# Side-chain changes in a minibinder against a UspA domain-containing protein

The site on this UspA domain-containing protein posed a mixed chemical problem. It offered a strand with backbone groups available for hydrogen bonding, flanked by helices and loops in which nonpolar side chains lay among polar and charged ones. A binder had to cover the nonpolar surface without leaving buried polar groups unpaired.

Target sequence: MYDAVLIPVDLSATNDLVLEKAKSLARAGETEVTLLHVIEMLDDITLDDDPEFYEELRENAEKKITDWAEKLTEAGFDVTAEVKYGESGQGQEIVATARELPADLIVMRSHVVDPDESREQVGTVSHQVALFAPCSVLLVRS

Starting design, a 94-residue minibinder: REALEEAAEELTDEQLEALEEIAEAAVEILLEKGIDEEYYPEPPESVYDIFDNGEGVKLQEGEENGILYEVYLLSRDHAAVVAGNAILIVPLNN

Co-folded model of the target and the binder:
Amino acid sequence: MYDAVLIPVDLSATNDLVLEKAKSLARAGETEVTLLHVIEMLDDITLDDDPEFYEELRENAEKKITDWAEKLTEAGFDVTAEVKYGESGQGQEIVATARELPADLIVMRSHVVDPDESREQVGTVSHQVALFAPCSVLLVRS
Amino acid sequence: REALEEAAEELTDEQLEALEEIAEAAVEILLEKGIDEEYYPEPPESVYDIFDNGEGVKLQEGEENGILYEVYLLSRDHAAVVAGNAILIVPLNN
């Protein structure tokens, strides 16, 4: 039984499937849910190089993730929304957050296999999290 | 594998709760076997190889609460339960 669930989100509409699966695993009023968005850092632009660029990304992400947290709160869940910079990478930040909370489950979308698509986009982060997380990881196919 | 995917597209809340029990059973099976370090597989290049192709060391398969499942050993450190539209990756304490 899971008491603390971490749900990394990319702030697109396609995350609805992951949120619906998390609702089915969580018990309203008992399960703590953390929504996490990790801002992808560009390889050649650090926070020090262009703080205004990353500040705008953060502000936009916080607005969107707060809207999603409100939907879950209206459904009766105990929800916290967090935005972090992925300075060491998105996967590493997800794992670090799971360790810090702590979380006992991470729920992420699995990459859908399609002969014409690359697995580079979603599969790399979810694969890293699945193998390095301090807790169980549920990958959900969309 | 196709049968698992066809059955799994309708994974319910009750079936998701069964994943925790399947994960516990998978861990117990691994602890009982006491597999020597030389027999552990190397971690797969992608967990999707298990999810999509059923590649890996299969420990168990069955049906629980209306859901078909397969349990795989991924490495010394992880097991996987494939059920429905989901894969649950379980860290091991060995």
């Amino acid at each position: 039984m899971y008491d603390a669930v971490l749900i990394p989100v990319d702030l697109s509409a396609t995350n609805d499937l992951v949120l619906e699966k998390a609702k089915s695993l969580a018990r309203a009023g008992e399960t703590e849910v953390t929504l996490l968005h990790v801002i992808e850092m560009l390889d050649d632009i650090t926070l020090d190089d262009d703080p205004e660029f990353y500040e705008e990304l953060r502000e936009n992400a916080e607005k969107k993730i707060t809207d999603w947290a409100e939907k879950l709160t209206e459904a009766g869940f105990d929800v916290t929304a967090e935005v972090k910079y992925g300075e060491s990478g998105q996967g590493q930040e997800i794992v670090a957050t799971a360790r810090e909370l702590p979380a006992d489950l991470i729920v992420m979308r699995s990459h859908v296999v399609d002969p014409d698509e690359s697995r580079e986009q979603v599969g790399t982060v979810s694969h890293q999290v699945a193998l390095f997380a301090p807790c169980s990881v549920l990958l959900v196919r969309s | 594998r196709e049968a698992l995917e066809e059955a799994a597209e309708e994974l319910t809340d009750e079936q998701l709760e069964a994943l925790e029990e399947i994960a516990e059973a998978a861990v117990e099976i691994l602890l009982e076997k006491g597999i020597d370090e030389e027999y552990y597989p190397e971690p797969p290049e992608s967990v999707y190889d298990i999810f999509d192709n059923g590649e890996g060391v299969k420990l168990q398969e069955g049906e629980e609460n209306g859901i078909l499942y397969e349990v795989y050993l991924l490495s010394r450190d992880h097991a996987a339960v494939v059920a429905g539209n989901a894969i649950l990756i379980v860290p091991l304490n060995n």

All structures and all gains or losses in binding were computed, and none was checked by experiment. Each mutant carried one change to the best design so far and was compared with it.

## E20D

E20D, in the binder's second helix, was predicted to destabilize the complex. E20 had rested against target Y2, whereas the shorter aspartate kept no steady contact. The binder also shifted, and its Y48 lost a hydrogen bond to target S126. Reduced reach may have been responsible, although the movement made the cause hard to localize.

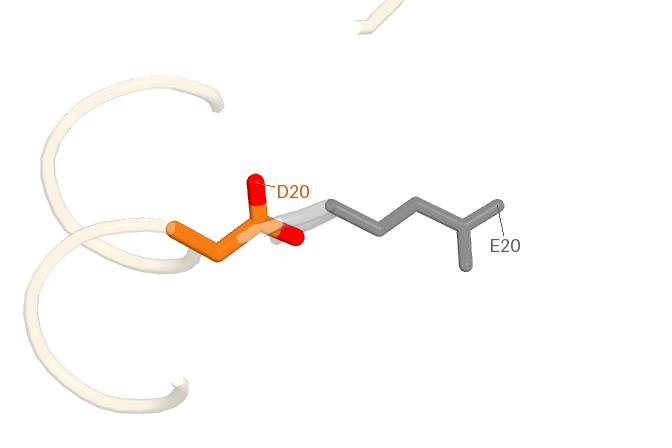
E20D is shown with the old binder laid onto the new pose, the old side chain gray and the new one orange; target residues, blue in close-ups, were too distant to draw here. Each close-up shows one of several predicted models, with close polar atoms joined by dashes; some don't hold up in repeat predictions, and the text doesn't count them.

## E5L

E5L, in the first helix, left the predicted stability essentially unchanged. E5 had formed a salt bridge with target R141, and leucine found no lasting partner. The ion pair apparently contributed little, as is common when water competes for both charges.

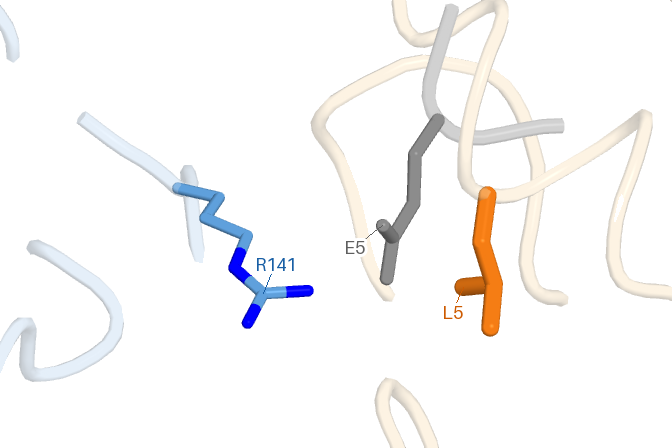
E5L is shown with target R141.

## Y48L

Y48L, in the third helix, was far inferior by the score. The tyrosine had lain against target S110, H111 and G123 and made hydrogen bonds to S126 and the H111 backbone. The mutant could not be placed reliably on the target. Leucine, shorter and branched, may have fitted this stretch of loop and helix poorly.

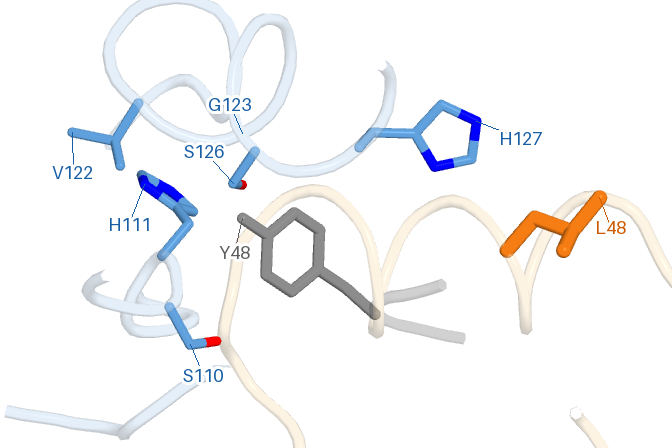
Y48L is laid onto the earlier pose, with target S110, H111, G123 and S126 among the residues drawn.

## P91M

P91M, in the fourth strand, was predicted to destabilize the complex severely. Proline had sat against target C135 and S136, but methionine left the binding mode uncertain. The site may favor a compact residue, or the strand may depend on the backbone restraint of the proline ring.

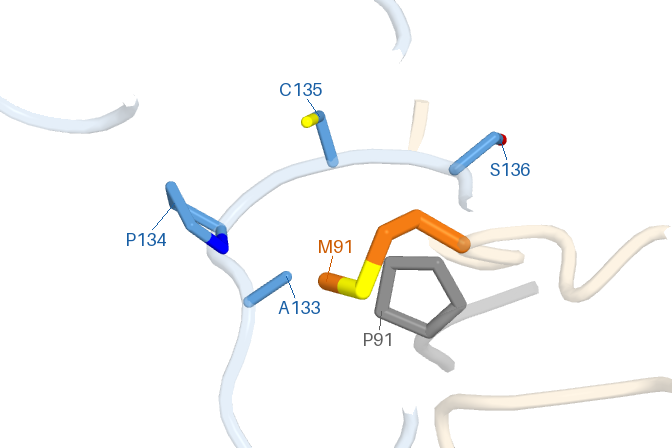
P91M is shown beside target A133, P134, C135 and S136.

## I87K

A large predicted loss of stability followed I87K, also in the fourth strand. I87 had paired backbone to backbone with target L139, and no dependable arrangement emerged with lysine. Since lysine can make the same backbone bond, the likelier problem was its charge near a nonpolar surface.

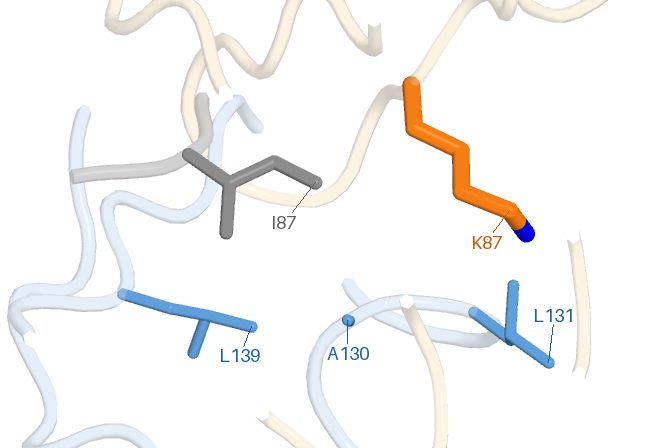
I87K is laid onto the earlier pose, with target A130, L131 and L139.

## E45S

The loop change E45S was neither superior nor inferior by the score. Both residues formed a hydrogen bond to target H127 through their backbone, which probably explains why the carboxylate was dispensable.

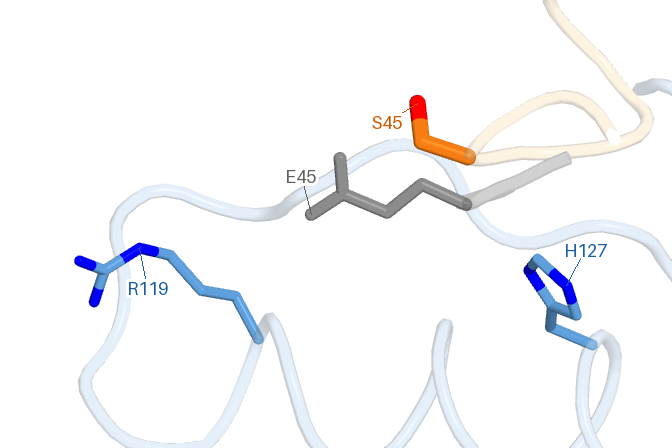
E45S is shown with target R119 and H127.

## L88K

L88K, in the fourth strand, was inferior by the score. Leucine had contacted target L138. Lysine kept that contact, reached S136 and formed a hydrogen bond with Y2. The added contacts may not have repaid the cost of drawing a charged group out of water beside a nonpolar patch.

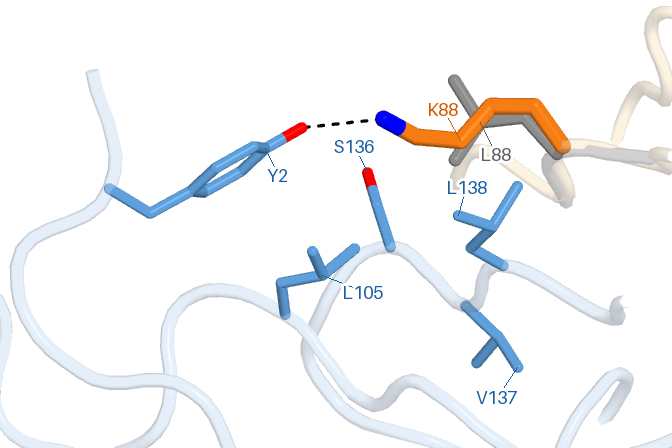
L88K is shown among target Y2, L105, S136, V137 and L138.

## P91D

P91D was predicted to destabilize the complex. Where proline had fitted against target C135 and S136, aspartate only grazed the segment from A133 to S136. New hydrogen bonds from binder L11 and N94 did not compensate. With P91M, this suggested that proline's shape or rigidity mattered, since neither a nonpolar nor a charged replacement served as well.

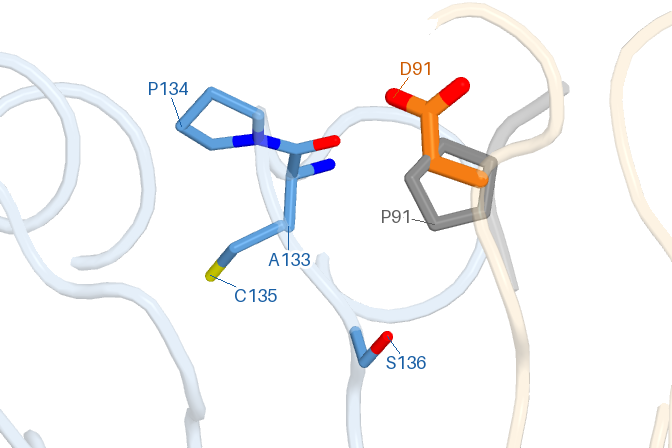
P91D is shown alongside target residues A133 to S136.

## L11V

L11V, in the loop before the second helix, made no appreciable difference to the score. Leucine had brushed target K21 and valine brushed S24, while binder D13 gained a contact with target L25. Neither side chain at position 11 appeared to supply much of the interface.

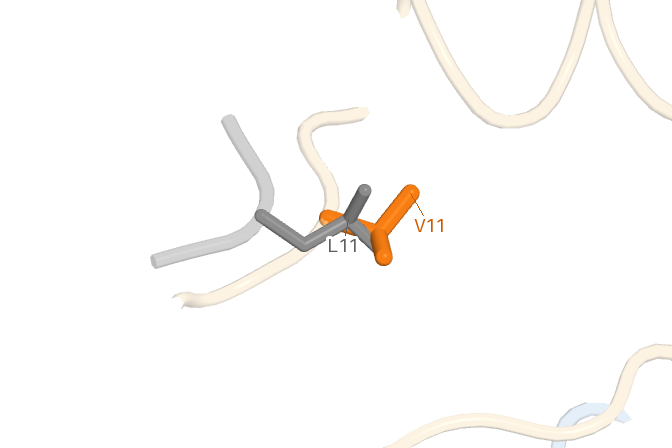
L11V is shown with the old binder laid onto the new pose and no target residue near enough to draw.

## V47L

Predicted stability held steady with V47L, in the third helix. The valine backbone had formed a hydrogen bond with target H127, whereas leucine made only glancing contact with L139. Binder Y48 also lost its bond to target S126, so neither hydrogen bond seemed essential. No change had yet been carried forward.

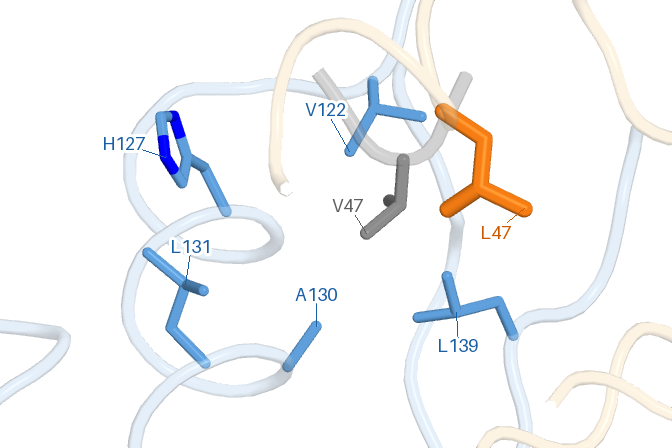
V47L is shown with target V122, H127, A130, L131 and L139.

## E20V

E20V was predicted to stabilize the complex. Glutamate had contacted target Y2 alone, while valine lay against both M1 and Y2. Nearby, binder E10 met target L17, the L11 backbone formed a hydrogen bond with target K21, and D13 formed one with target S24.

A nonpolar side chain probably suited the methionine and tyrosine better than a carboxylate did. This reading also fitted E20D, which had shortened the side chain but kept the charge. E20V was carried forward as the best design so far.

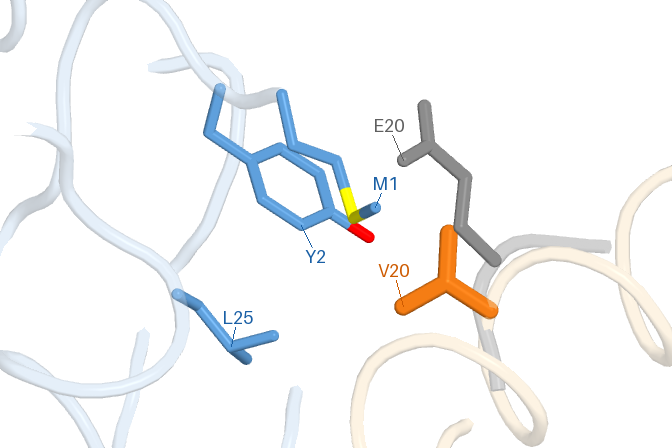
E20V is shown with target M1, Y2 and L25.

## L11E

Made on the E20V design, L11E was far inferior by the score. The backbone hydrogen bond from position 11 to target K21 disappeared, and glutamate made no steady contact. Binder E10, D13 and Y48 lost interactions with target L17, S24 and S110, respectively, although P91 gained one with S136. Valine had been tolerated in the starting design, so another charge in this already acidic segment may have disturbed the loop. The contacts alone did not explain the size of the loss.

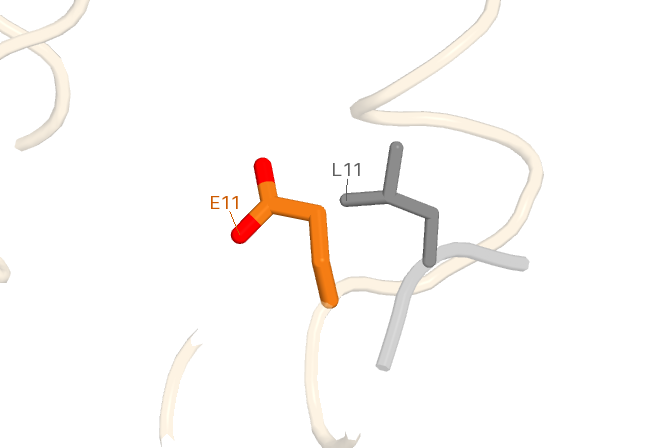
L11E is shown with the old binder laid onto the new pose, without any target residue in drawing range.

## L88T

L88T scored on a par with the best design so far. Threonine only skimmed target V137 and L138, where leucine had pressed against L138. The neighboring contacts that had appeared with E20V were lost, but binder V20 reached target L138, L16 reached V140, and E21 bonded to the M1 backbone. This redistribution may have offset the smaller side chain. Position 88 seemed to accept a small neutral residue more readily than lysine.

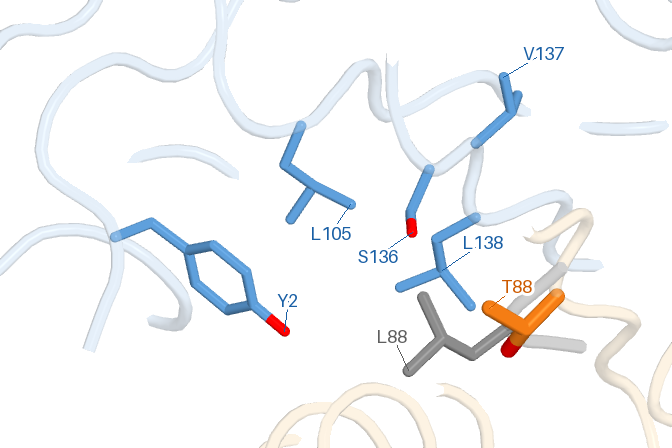
L88T is shown among target Y2, L105, S136, V137 and L138.

## I87V

I87V was predicted neither to stabilize nor to destabilize the complex. Backbone pairing with target L139 persisted. Binder F51 gained contacts with target S110 and L139 as Y48 withdrew from S110 and G123, and the hydrogen bond to target H127 passed from binder V47 to P44. Unlike lysine, valine preserved a nonpolar, β-branched side chain, which probably sufficed for the strand.

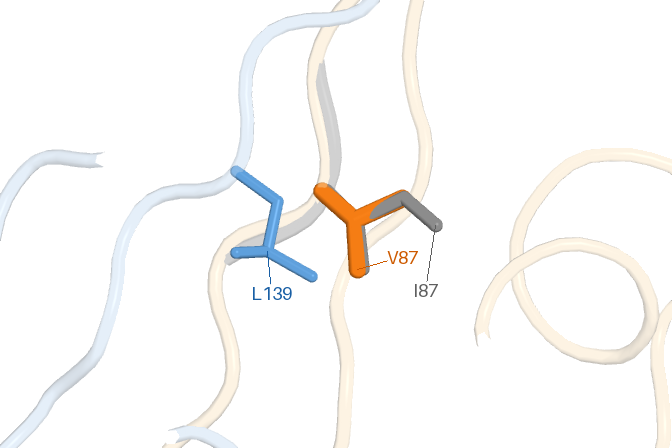
I87V is shown next to target L139.

## Y48M

Y48M left the score about where it was. Methionine retained the contact with target S110 but gave up G123 and the hydrogen bond to S126. Neither the ring nor the hydroxyl therefore appeared necessary in this design. Flexible, unbranched methionine may have fitted where leucine could not, although Y48L had been tested without E20V.

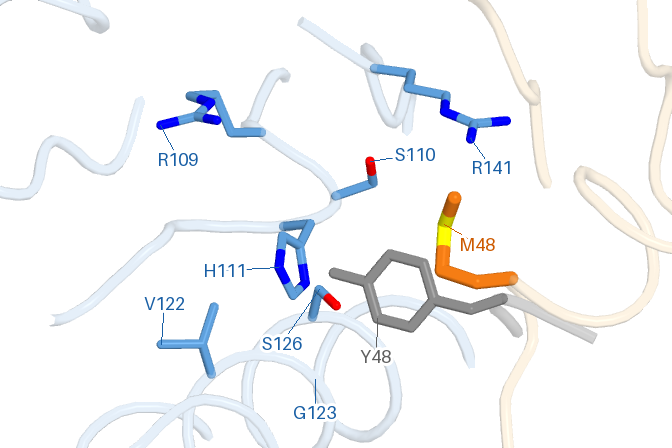
Y48M is shown with target residues including S110, H111, G123 and S126.

## I89S

I89S, in the fourth strand, was neutral for predicted stability. Serine kept the backbone pairing with target V137 and lost isoleucine's contact with L139, but it touched A130 and bonded to that residue's backbone. Binder L74 and H78 also gained contacts along target L131 to A133, while E10 lost L17. Finding a partner for the hydroxyl may have balanced the lost nonpolar contact. E20V remained the only change retained.

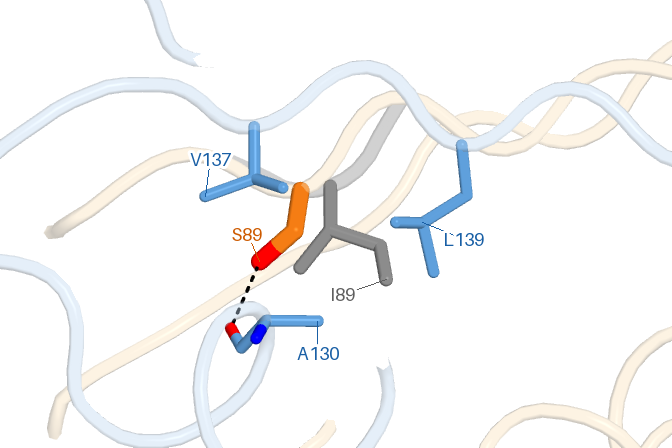
I89S is shown with target A130, V137 and L139.

## H78K

H78K, in the third strand, was superior by the score. Histidine had leaned on target L131 and bonded to its backbone. Lysine still lay against L131 but bonded to the backbone of A133 instead. Binder P44 and V47 gained contacts with target L131 and A130, respectively, and the F51 backbone formed a hydrogen bond with target R141. Lysine's long chain plausibly covered the leucine while delivering its amine to a carbonyl just beyond the target helix. The change was carried forward.

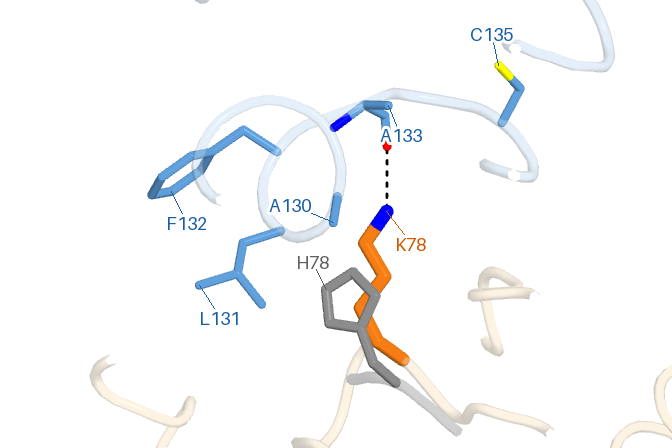
H78K is shown with target A130, L131, F132, A133 and C135.

## E20V with H78K

The best design overall combined E20V and H78K. It was far superior to the starting design by the score, and its interface was predicted with confidence.

Final sequence: REALEEAAEELTDEQLEALVEIAEAAVEILLEKGIDEEYYPEPPESVYDIFDNGEGVKLQEGEENGILYEVYLLSRDKAAVVAGNAILIVPLNN

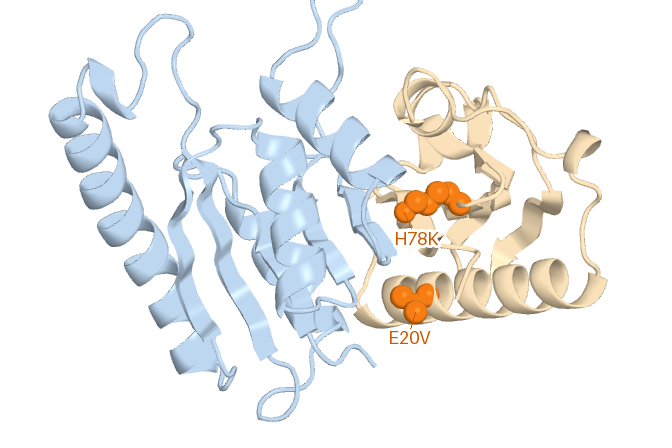
The whole final complex is shown with the target pale blue, the binder pale orange and the changed side chains, V20 and K78, as orange spheres.

The predictions favored a binder whose fourth strand paired with the target backbone, with N85, I87 and I89 opposite target R141, L139 and V137. Along this strand they favored isoleucine or valine at 87 and proline at 91. Position 88 accepted leucine or threonine, and position 89 accepted isoleucine or a hydrogen-bonded serine.

Around the strand, the preferred residues were a small nonpolar one at 20, facing target M1, Y2 and L25, and lysine at 78, spanning target L131 and the A133 backbone. Tyrosine or methionine served at 48 and leucine or valine at 11, while positions 5, 45 and 47 tolerated the single replacement tried at each. The predictions argued against acidic residues at 11 and 20, lysine at 87 and 88, leucine at 48, and methionine or aspartate in place of P91.